The binder covered a long, helical face of a bacterial DUF5667 domain-containing protein, where a strip of aliphatic and aromatic side chains ran between lysines and arginines. Every structure and effect reported here was computed rather than measured.

Target sequence: MQKTKKLSLVFLSSLLPLIIGKTDVLALSHADNRLQKSEDIRDNGCEILNNRIDARIQLFEQNKEYHKNIYEALVRKVEDLIDWMSEKGLVINKLQSDLIVLSDLLTKAWEDYSSFISLLMETKSYTCGESQGQFREKLMLAVEELKKYKTDVVEIRNYYKNTVKEDMRELRDLYKELRRE

Starting minibinder, 66 residues: DDYNFDEFEDDDDDEELEEEMKKAEKKFEKFLDSDFDDSDALDFVFNYMKVMANLYARYFFSLLLR

In silico complex, binder last:
């Protein structure tokens, strides 16, 4: 049986008490001591912020793995076509060279996504205490790194569409011509 | 049997994905012009980054479909 069980329902139940617990902490101090309450809220706010950053980093780690799975599938797709065309006697040297370039571009993208996550982890150093804009500054550096990853994705996409696919089409047309004879 | 070459067709959904990216970028720029604190930044900026990372994955995934 596929693991599509309703973790969302059980997971939501588990997360809801946790989320409600943090909200309950904020509602904790009805009217006891406003000064004490203010200091307690600030301490919990910092911890809550760091926990939320950690939760978001886990989602980005899962997303990074999803990107990697797509990378591997893309490379496999090209490899399978190369193998098939080679069996048909087609000259596939250009596609093999294309695969090397594509793999290098994918490695660069992987490094940039990894750097993005590293920058997100660094933001936790600025959530407790005097931020003075350092949290926002570090967060914007993470945004810039993610934009660098966007550039990598666009470059890979352009290379695939303009070089790899064109080379595949050329070999497809040659194969169809050979079959007509 | 012959290899399926249908995967070489051009992908028209790039325009939809690019439009979604533009909308997210425009919202992000509007947020940056606002007066926000660190908690606002966490909520909005992390959501923006999540949206963008998912859109980039969709960019990649569309290559597998073509």
């Amino acid at each position: 049986m596929q693991k599509t069980k309703k973790l969302s329902l059980v997971f939501l139940s588990s997360l809801l008490p946790l989320i409600i617990g943090k909200t309950d902490v904020l509602a904790l101090s009805h009217a006891d001591n406003r000064l004490q309450k203010s200091e307690d809220i600030r301490d919990n706010g910092c911890e809550i912020l760091n926990n939320r950053i950690d939760a978001r980093i886990q989602l980005f780690e899962q997303n990074k793995e999803y990107h990697k799975n797509i990378y591997e599938a893309l490379v496999r797709k090209v490899e399978d076509l190369i193998d098939w065309m080679s069996e048909k006697g087609l000259v596939i040297n250009k596609l093999q060279s294309d695969l090397i370039v594509l793999s290098d571009l994918l490695t660069k993208a992987w490094e940039d996504y990894s750097s993005f996550i590293s920058l997100l982890m660094e933001t936790k150093s600025y959530t407790c205490g005097e931020s003075q804009g350092q949290f926002r500054e570090k967060l914007m550096l993470a945004v810039e790194e993610l934009k660098k990853y966007k550039t990598d994705v666009v470059e890979i996409r352009n290379y695939y569409k303009n070089t790899v696919k064109e080379d595949m089409r050329e070999l497809r047309d040659l194969y169809k011509e050979l079959r007509r004879e | 049997d012959d290899y399926n070459f249908d995967e070489f067709e051009d992908d028209d959904d790039d325009e939809e994905l690019e439009e979604e990216m533009k909308k997210a970028e425009k919202k992000f720029e509007k947020f940056l012009d606002s007066d926000f604190d660190d908690s606002d930044a966490l909520d909005f900026v992390f959501n923006y980054m999540k949206v963008m990372a998912n859109l980039y994955a969709r960019y990649f995934f569309s290559l597998l479909l073509r």

The binder's second helix lay along this strip, from target Leu49 and Phe135 to Leu74 and Tyr160. Its first helix rested against target Met140 and Val143, while its acidic N-terminal loop reached target Trp84. Each mutant was made from the best design so far and compared with it, and only improvements were carried forward.

Isoleucine in place of Val45, in the binder's second helix, pushed predicted binding neither up nor down. Valine had touched target Leu139 and Met140, whereas isoleucine, in a shifted pose, met only Leu139. The extra carbon appeared to offer nothing.

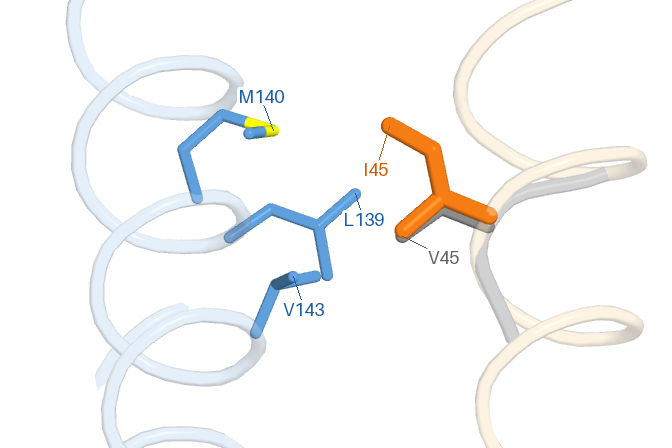
Isoleucine (orange) in place of binder Val45 (gray), with target Leu139, Met140 and Val143 (blue). These views use one predicted model apiece and draw its polar contacts as dashes; the text follows the consensus of the predictions, so the two can differ.

For glutamine in place of Lys50, on the same helix, the prediction was improved binding, and the mutation was kept. Lysine had only grazed target Phe60, but glutamine lay against it. The pose shifted, adding a salt bridge from binder Glu25 to target Lys150 and a hydrogen bond from binder Asn47 to target Arg56, while binder Phe8 left target Leu81. Removing a positive charge near Arg56 may have helped the helix settle.

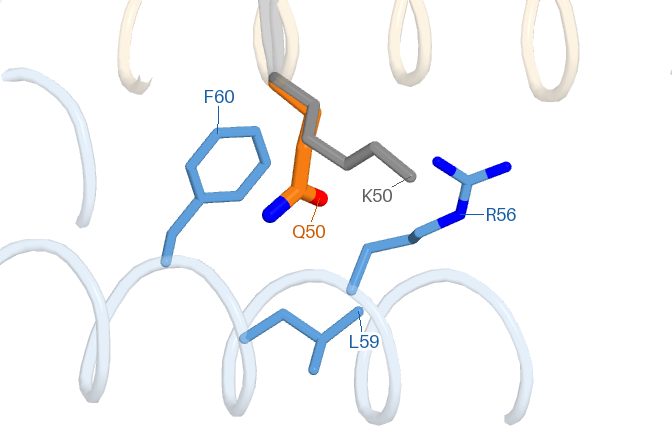
Glutamine in place of binder Lys50, with target Arg56, Leu59 and Phe60.

In silico, threonine in place of Asp2, in the N-terminal loop, did not appreciably alter affinity. Both residues merely brushed target Trp84, and new contacts from binder Phe5 and Phe8 to target Tyr175 and Leu81, respectively, brought no evident benefit.

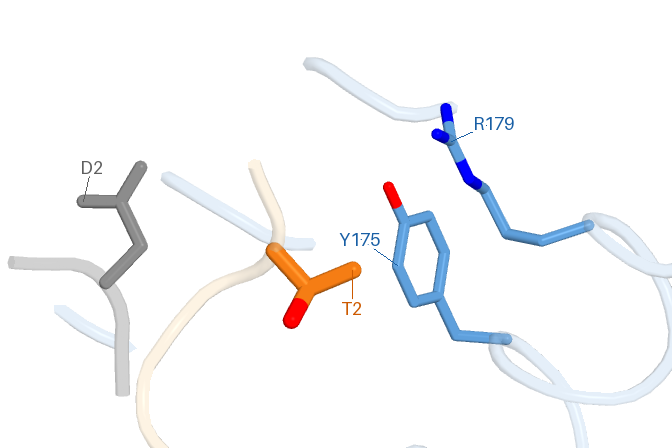
Threonine in place of binder Asp2, with target Tyr175 and Arg179 and the earlier binder superimposed on the new pose.

The mutant with glutamate in place of Asp43 was predicted to bind about as well as the best design so far. This second-helix position traded a salt bridge with target Arg52 for one with Arg56, apparently an even exchange.

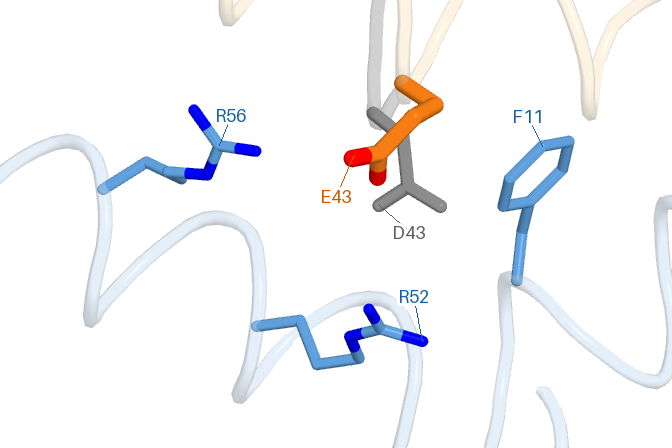
Glutamate in place of binder Asp43, with target Arg52 and Arg56.

Modeling suggested that, with histidine in place of Ala53, midway along the second helix, the binder lost a great deal of affinity. Histidine retained alanine's contact with target Phe60 and its backbone hydrogen bond to His67, and added packing against Asn63, His67 and Tyr113 and a hydrogen bond to Tyr113. However, the pose shifted, separating binder Val45, Phe46 and Gln50 from target Met140, Leu139 and Phe60, respectively. The rigid ring probably made room for itself at the expense of neighboring packing.

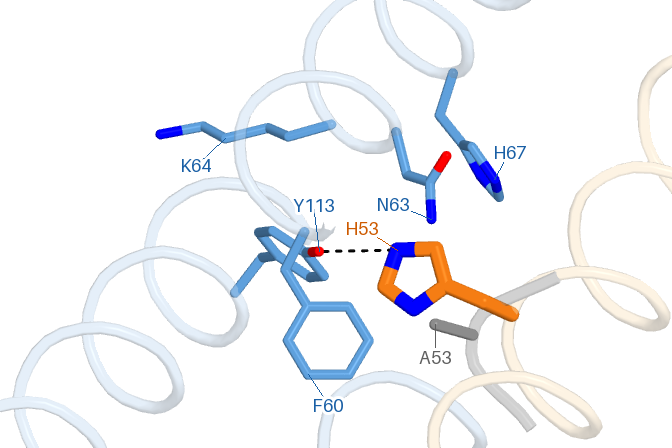
Histidine in place of binder Ala53, with target Phe60, Asn63, His67 and Tyr113.

With phenylalanine in place of Met49, one helical turn earlier, predicted engagement of the target waned. Both side chains met target Phe60, Phe116, Leu120, Ala142, Val143 and Leu146. Although binder Asp1 gained a salt bridge to target Arg179, binder Asp38 lost its bridge to Arg136, and binder Val45 and Ala53 lost hydrophobic contacts. The pocket may have accommodated a bulky ring less easily than flexible methionine.

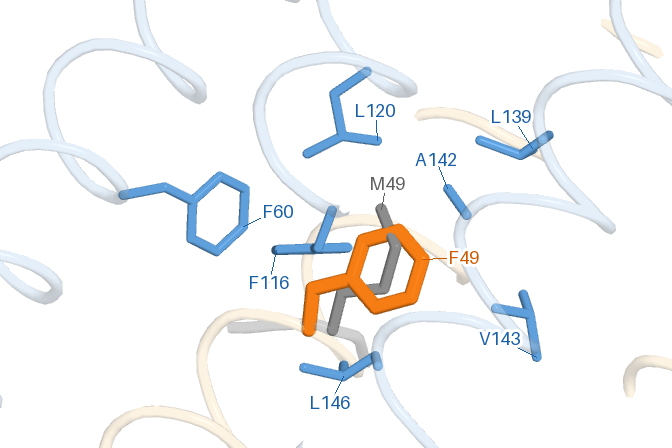
Phenylalanine in place of binder Met49, with target Phe60, Phe116, Leu120, Val143 and Leu146.

Isoleucine in place of Leu64, at the end of the second helix, left predicted binding essentially where it was. It preserved contact with target Ile70 and Ala73, lost Leu74 and made a backbone hydrogen bond to Lys77. Farther away, binder Leu42 parted from target Leu49.

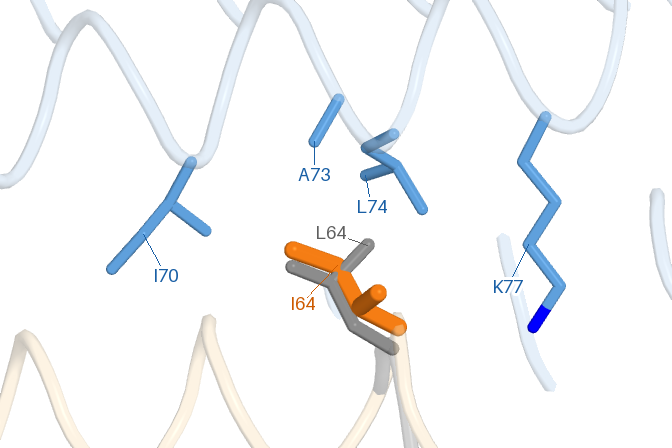
Isoleucine in place of binder Leu64, with target Ile70, Ala73, Leu74 and Lys77.

For serine in place of Ala53, the computed verdict was stronger binding, and this mutation joined Gln50 in the best design so far. Serine preserved alanine's contacts and added hydrogen bonds to target Asn63 and Tyr113. The binder's loop also gained packing on target Tyr175 and Leu81, and its Glu9 paired with target Arg172. A hydroxyl seemed able to satisfy this polar site without the displacement seen with histidine.

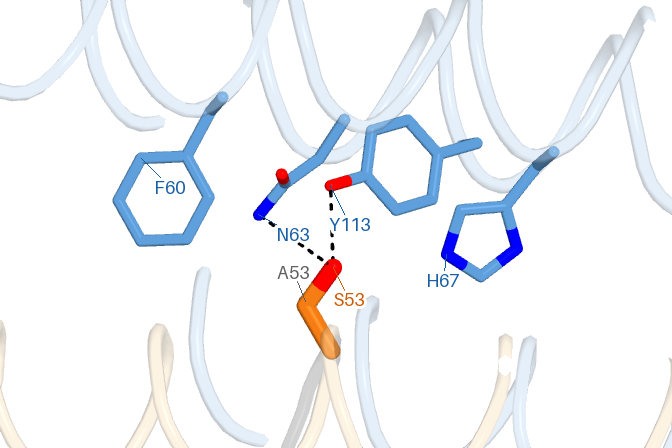
Serine in place of binder Ala53, with target Phe60, Asn63, His67 and Tyr113.

Methionine in place of Phe28, in the first helix, was expected to leave affinity much the same. Either side chain covered target Met140 and Val143, suggesting that this hydrophobic patch did not require an aromatic partner.

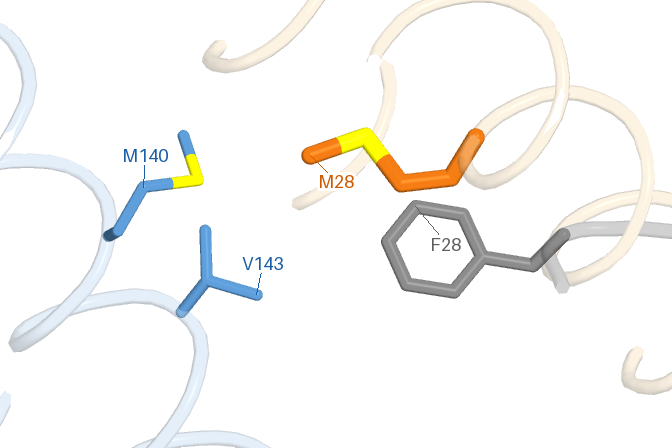
Methionine in place of binder Phe28, with target Met140 and Val143.

The mutant with leucine in place of the binder's own Phe60, in the second helix, was predicted to bind better and was carried forward. Leucine stayed against target Tyr71, Val153 and Ile156 but gave up Ile70, Leu106 and Tyr149. Elsewhere, binder Glu9 gained a backbone hydrogen bond to target Lys165, binder Arg66 drew near that like-charged lysine, and binder Ser53 left target Phe60. The smaller side chain may have fitted more comfortably, but the contacts alone did not explain the gain.

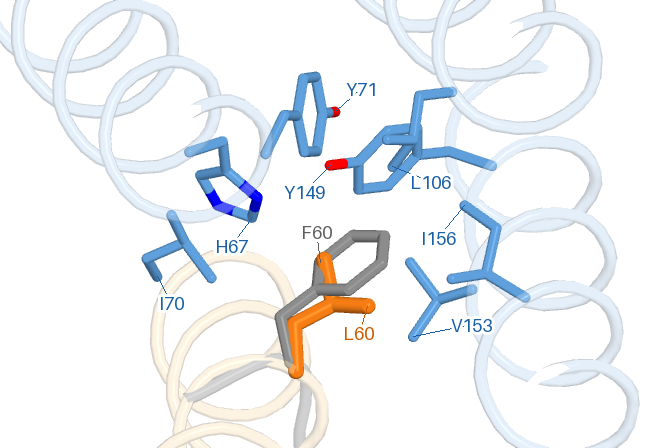
Leucine in place of binder Phe60, with target Ile70, Tyr71, Leu106, Tyr149, Val153 and Ile156.

Modeling indicated that, with isoleucine in place of Leu63, near the end of that helix, the binder retained its affinity. Packing against target Leu74, Arg157 and Tyr160 survived and apparently sufficed, although contact with Lys161 and a backbone hydrogen bond to Lys77 disappeared.

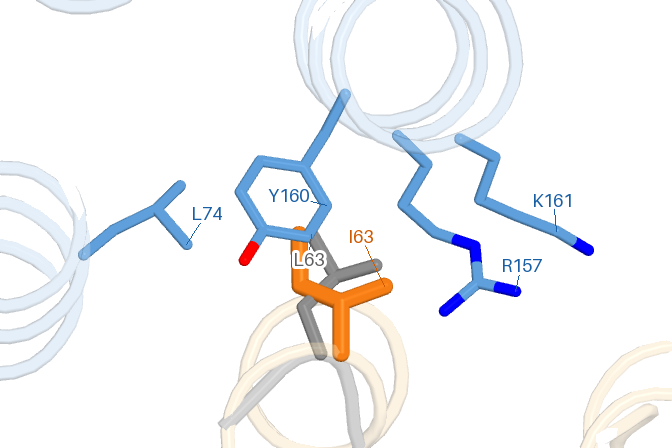
Isoleucine in place of binder Leu63, with target Leu74, Arg157, Tyr160 and Lys161.

With alanine in place of Met49, computed engagement of the target persisted largely unchanged. Alanine still touched target Phe60 and Phe116 but no longer reached Leu120, Val143 or Leu146. Other contacts rearranged, with binder Val45 moving from target Met140 to Val143, perhaps in compensation. Underfilling this pocket thus seemed less costly than placing a ring in it.

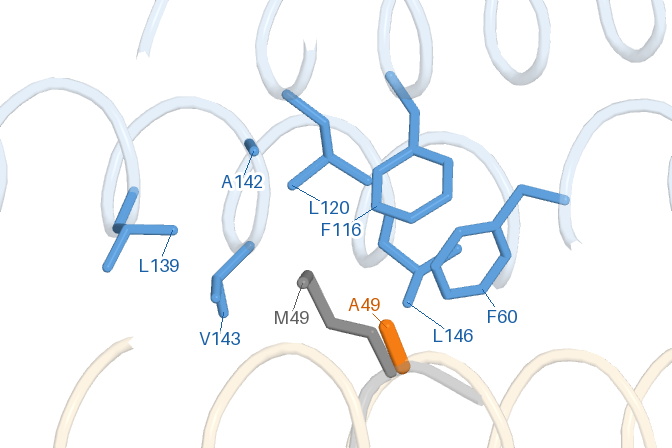
Alanine in place of binder Met49, with target Phe60, Phe116, Leu120, Val143 and Leu146.

Glycine in place of Ala57, within the second helix, moved predicted binding in neither direction. Packing against target Tyr66 and His67 gave way to a backbone hydrogen bond to His67. Binder Leu60 and Leu64 both gained contact with target Ile70, possibly offsetting the missing methyl group.

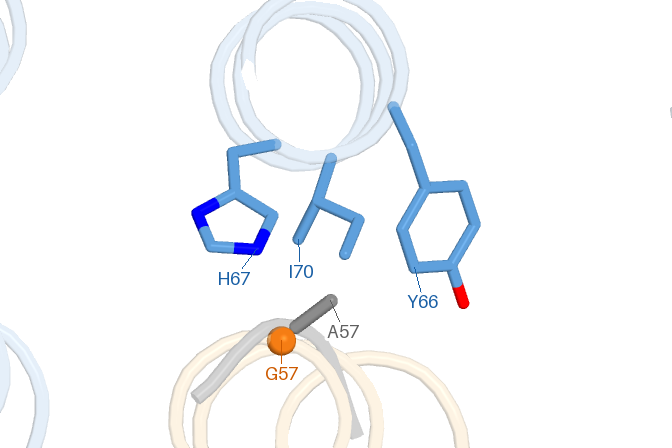
Glycine in place of binder Ala57, with target Tyr66, His67 and Ile70.

For methionine in place of Phe5, in the N-terminal loop, the prediction was binding on a par with the best design so far. The ring had lain against target Trp84, Met85, Arg172 and Tyr175, of which methionine kept only Arg172. Such tolerance suggested that this packing contributed little.

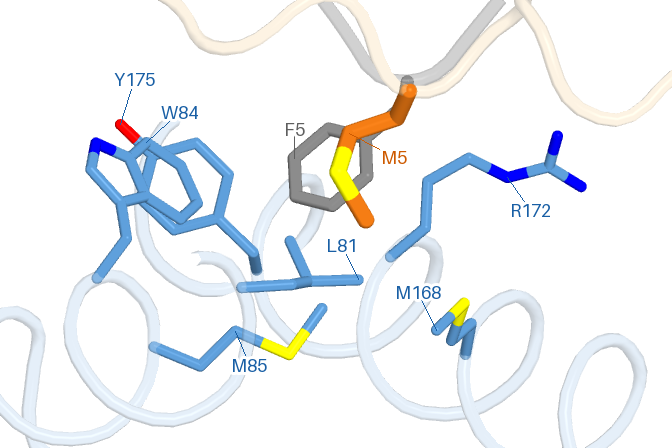
Methionine in place of binder Phe5, with target Trp84, Met85, Arg172 and Tyr175.

In silico, glutamine in place of Ser53 made little difference to affinity. Glutamine kept the hydrogen bonds to target His67 and Tyr113, lost the one to Asn63, and leaned on Phe60 and Asn63. Because this larger but flexible residue was tolerated, histidine's difficulty more likely arose from shape than from size alone.

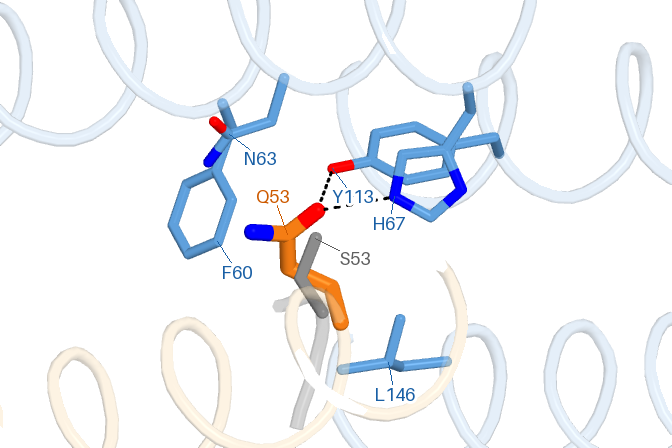
Glutamine in place of binder Ser53, with target Phe60, Asn63, His67 and Tyr113.

The mutant with glutamate in place of Asp2 was expected to bind about equally well. In the best design so far, this loop aspartate formed a salt bridge with target Arg179, whereas glutamate only skimmed Trp84. The bridge therefore appeared dispensable.

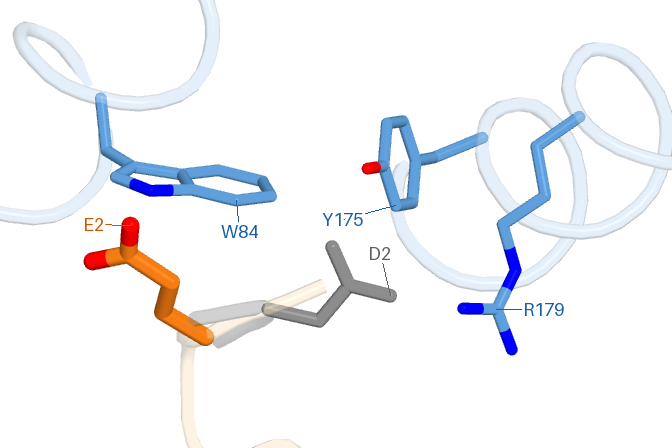
Glutamate in place of binder Asp2, with target Trp84, Tyr175 and Arg179.

Modeling suggested that, with alanine in place of Ser62, in the second helix, the binder held its affinity. Removing the hydroxyl abolished a hydrogen bond to target Arg157, leaving only slight contact. The arginine's other partners, including binder Asp14 and Tyr59, may have made that bond redundant.

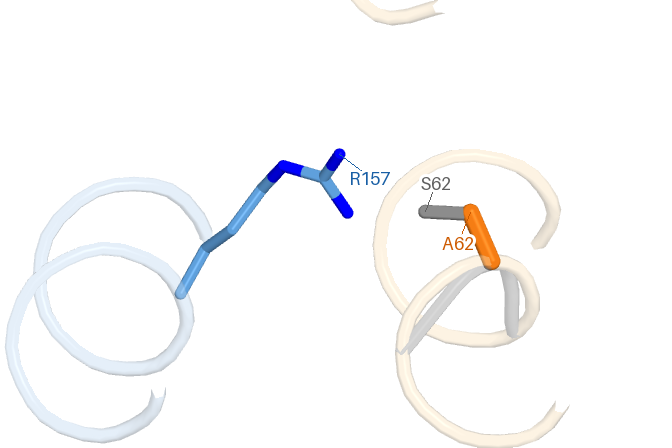
Alanine in place of binder Ser62, with target Arg157.

The best design overall carried glutamine in place of Lys50, serine in place of Ala53 and leucine in place of Phe60. It was predicted to bind far better than the starting design, and its interface was modeled with confidence.

Final sequence: DDYNFDEFEDDDDDEELEEEMKKAEKKFEKFLDSDFDDSDALDFVFNYMQVMSNLYARYLFSLLLR

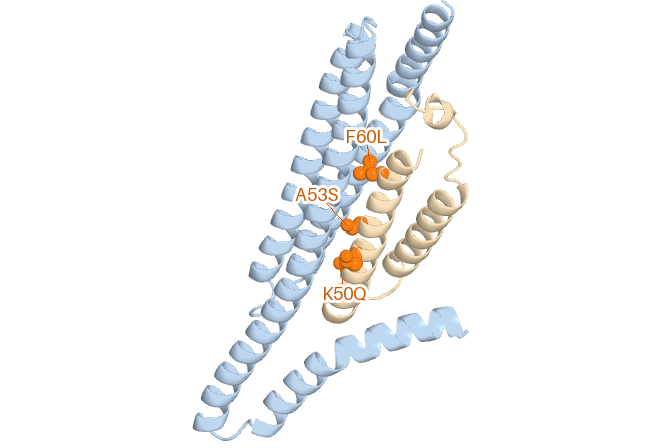
The final complex, with the target in pale blue, the binder in pale orange and the mutated side chains as orange spheres.

Taken together, the predictions favored a largely hydrophobic helix with a polar center. Binder Phe46, Met49, Tyr56, Tyr59, Leu60 and Leu63 supplied much of the packing, although the three aromatic residues were never varied. Binder Asp14, Glu25, Asp38 and Asp43 paired with the target's basic rim, while the loop contacts at binder positions 2 and 5 appeared to matter little.

The clearest preferences on the binder were neutral glutamine over lysine at position 50, near target Arg56; a small or flexible hydrogen-bonding residue at position 53, facing target Asn63, His67 and Tyr113; and leucine over phenylalanine at position 60. Positions 28, 45, 63 and 64 each accepted the alternative hydrophobic residue tried. The changes to avoid, according to the predictions, were rigid rings at positions 49 and 53, which maintained or added local contacts while packing elsewhere along the helix was lost.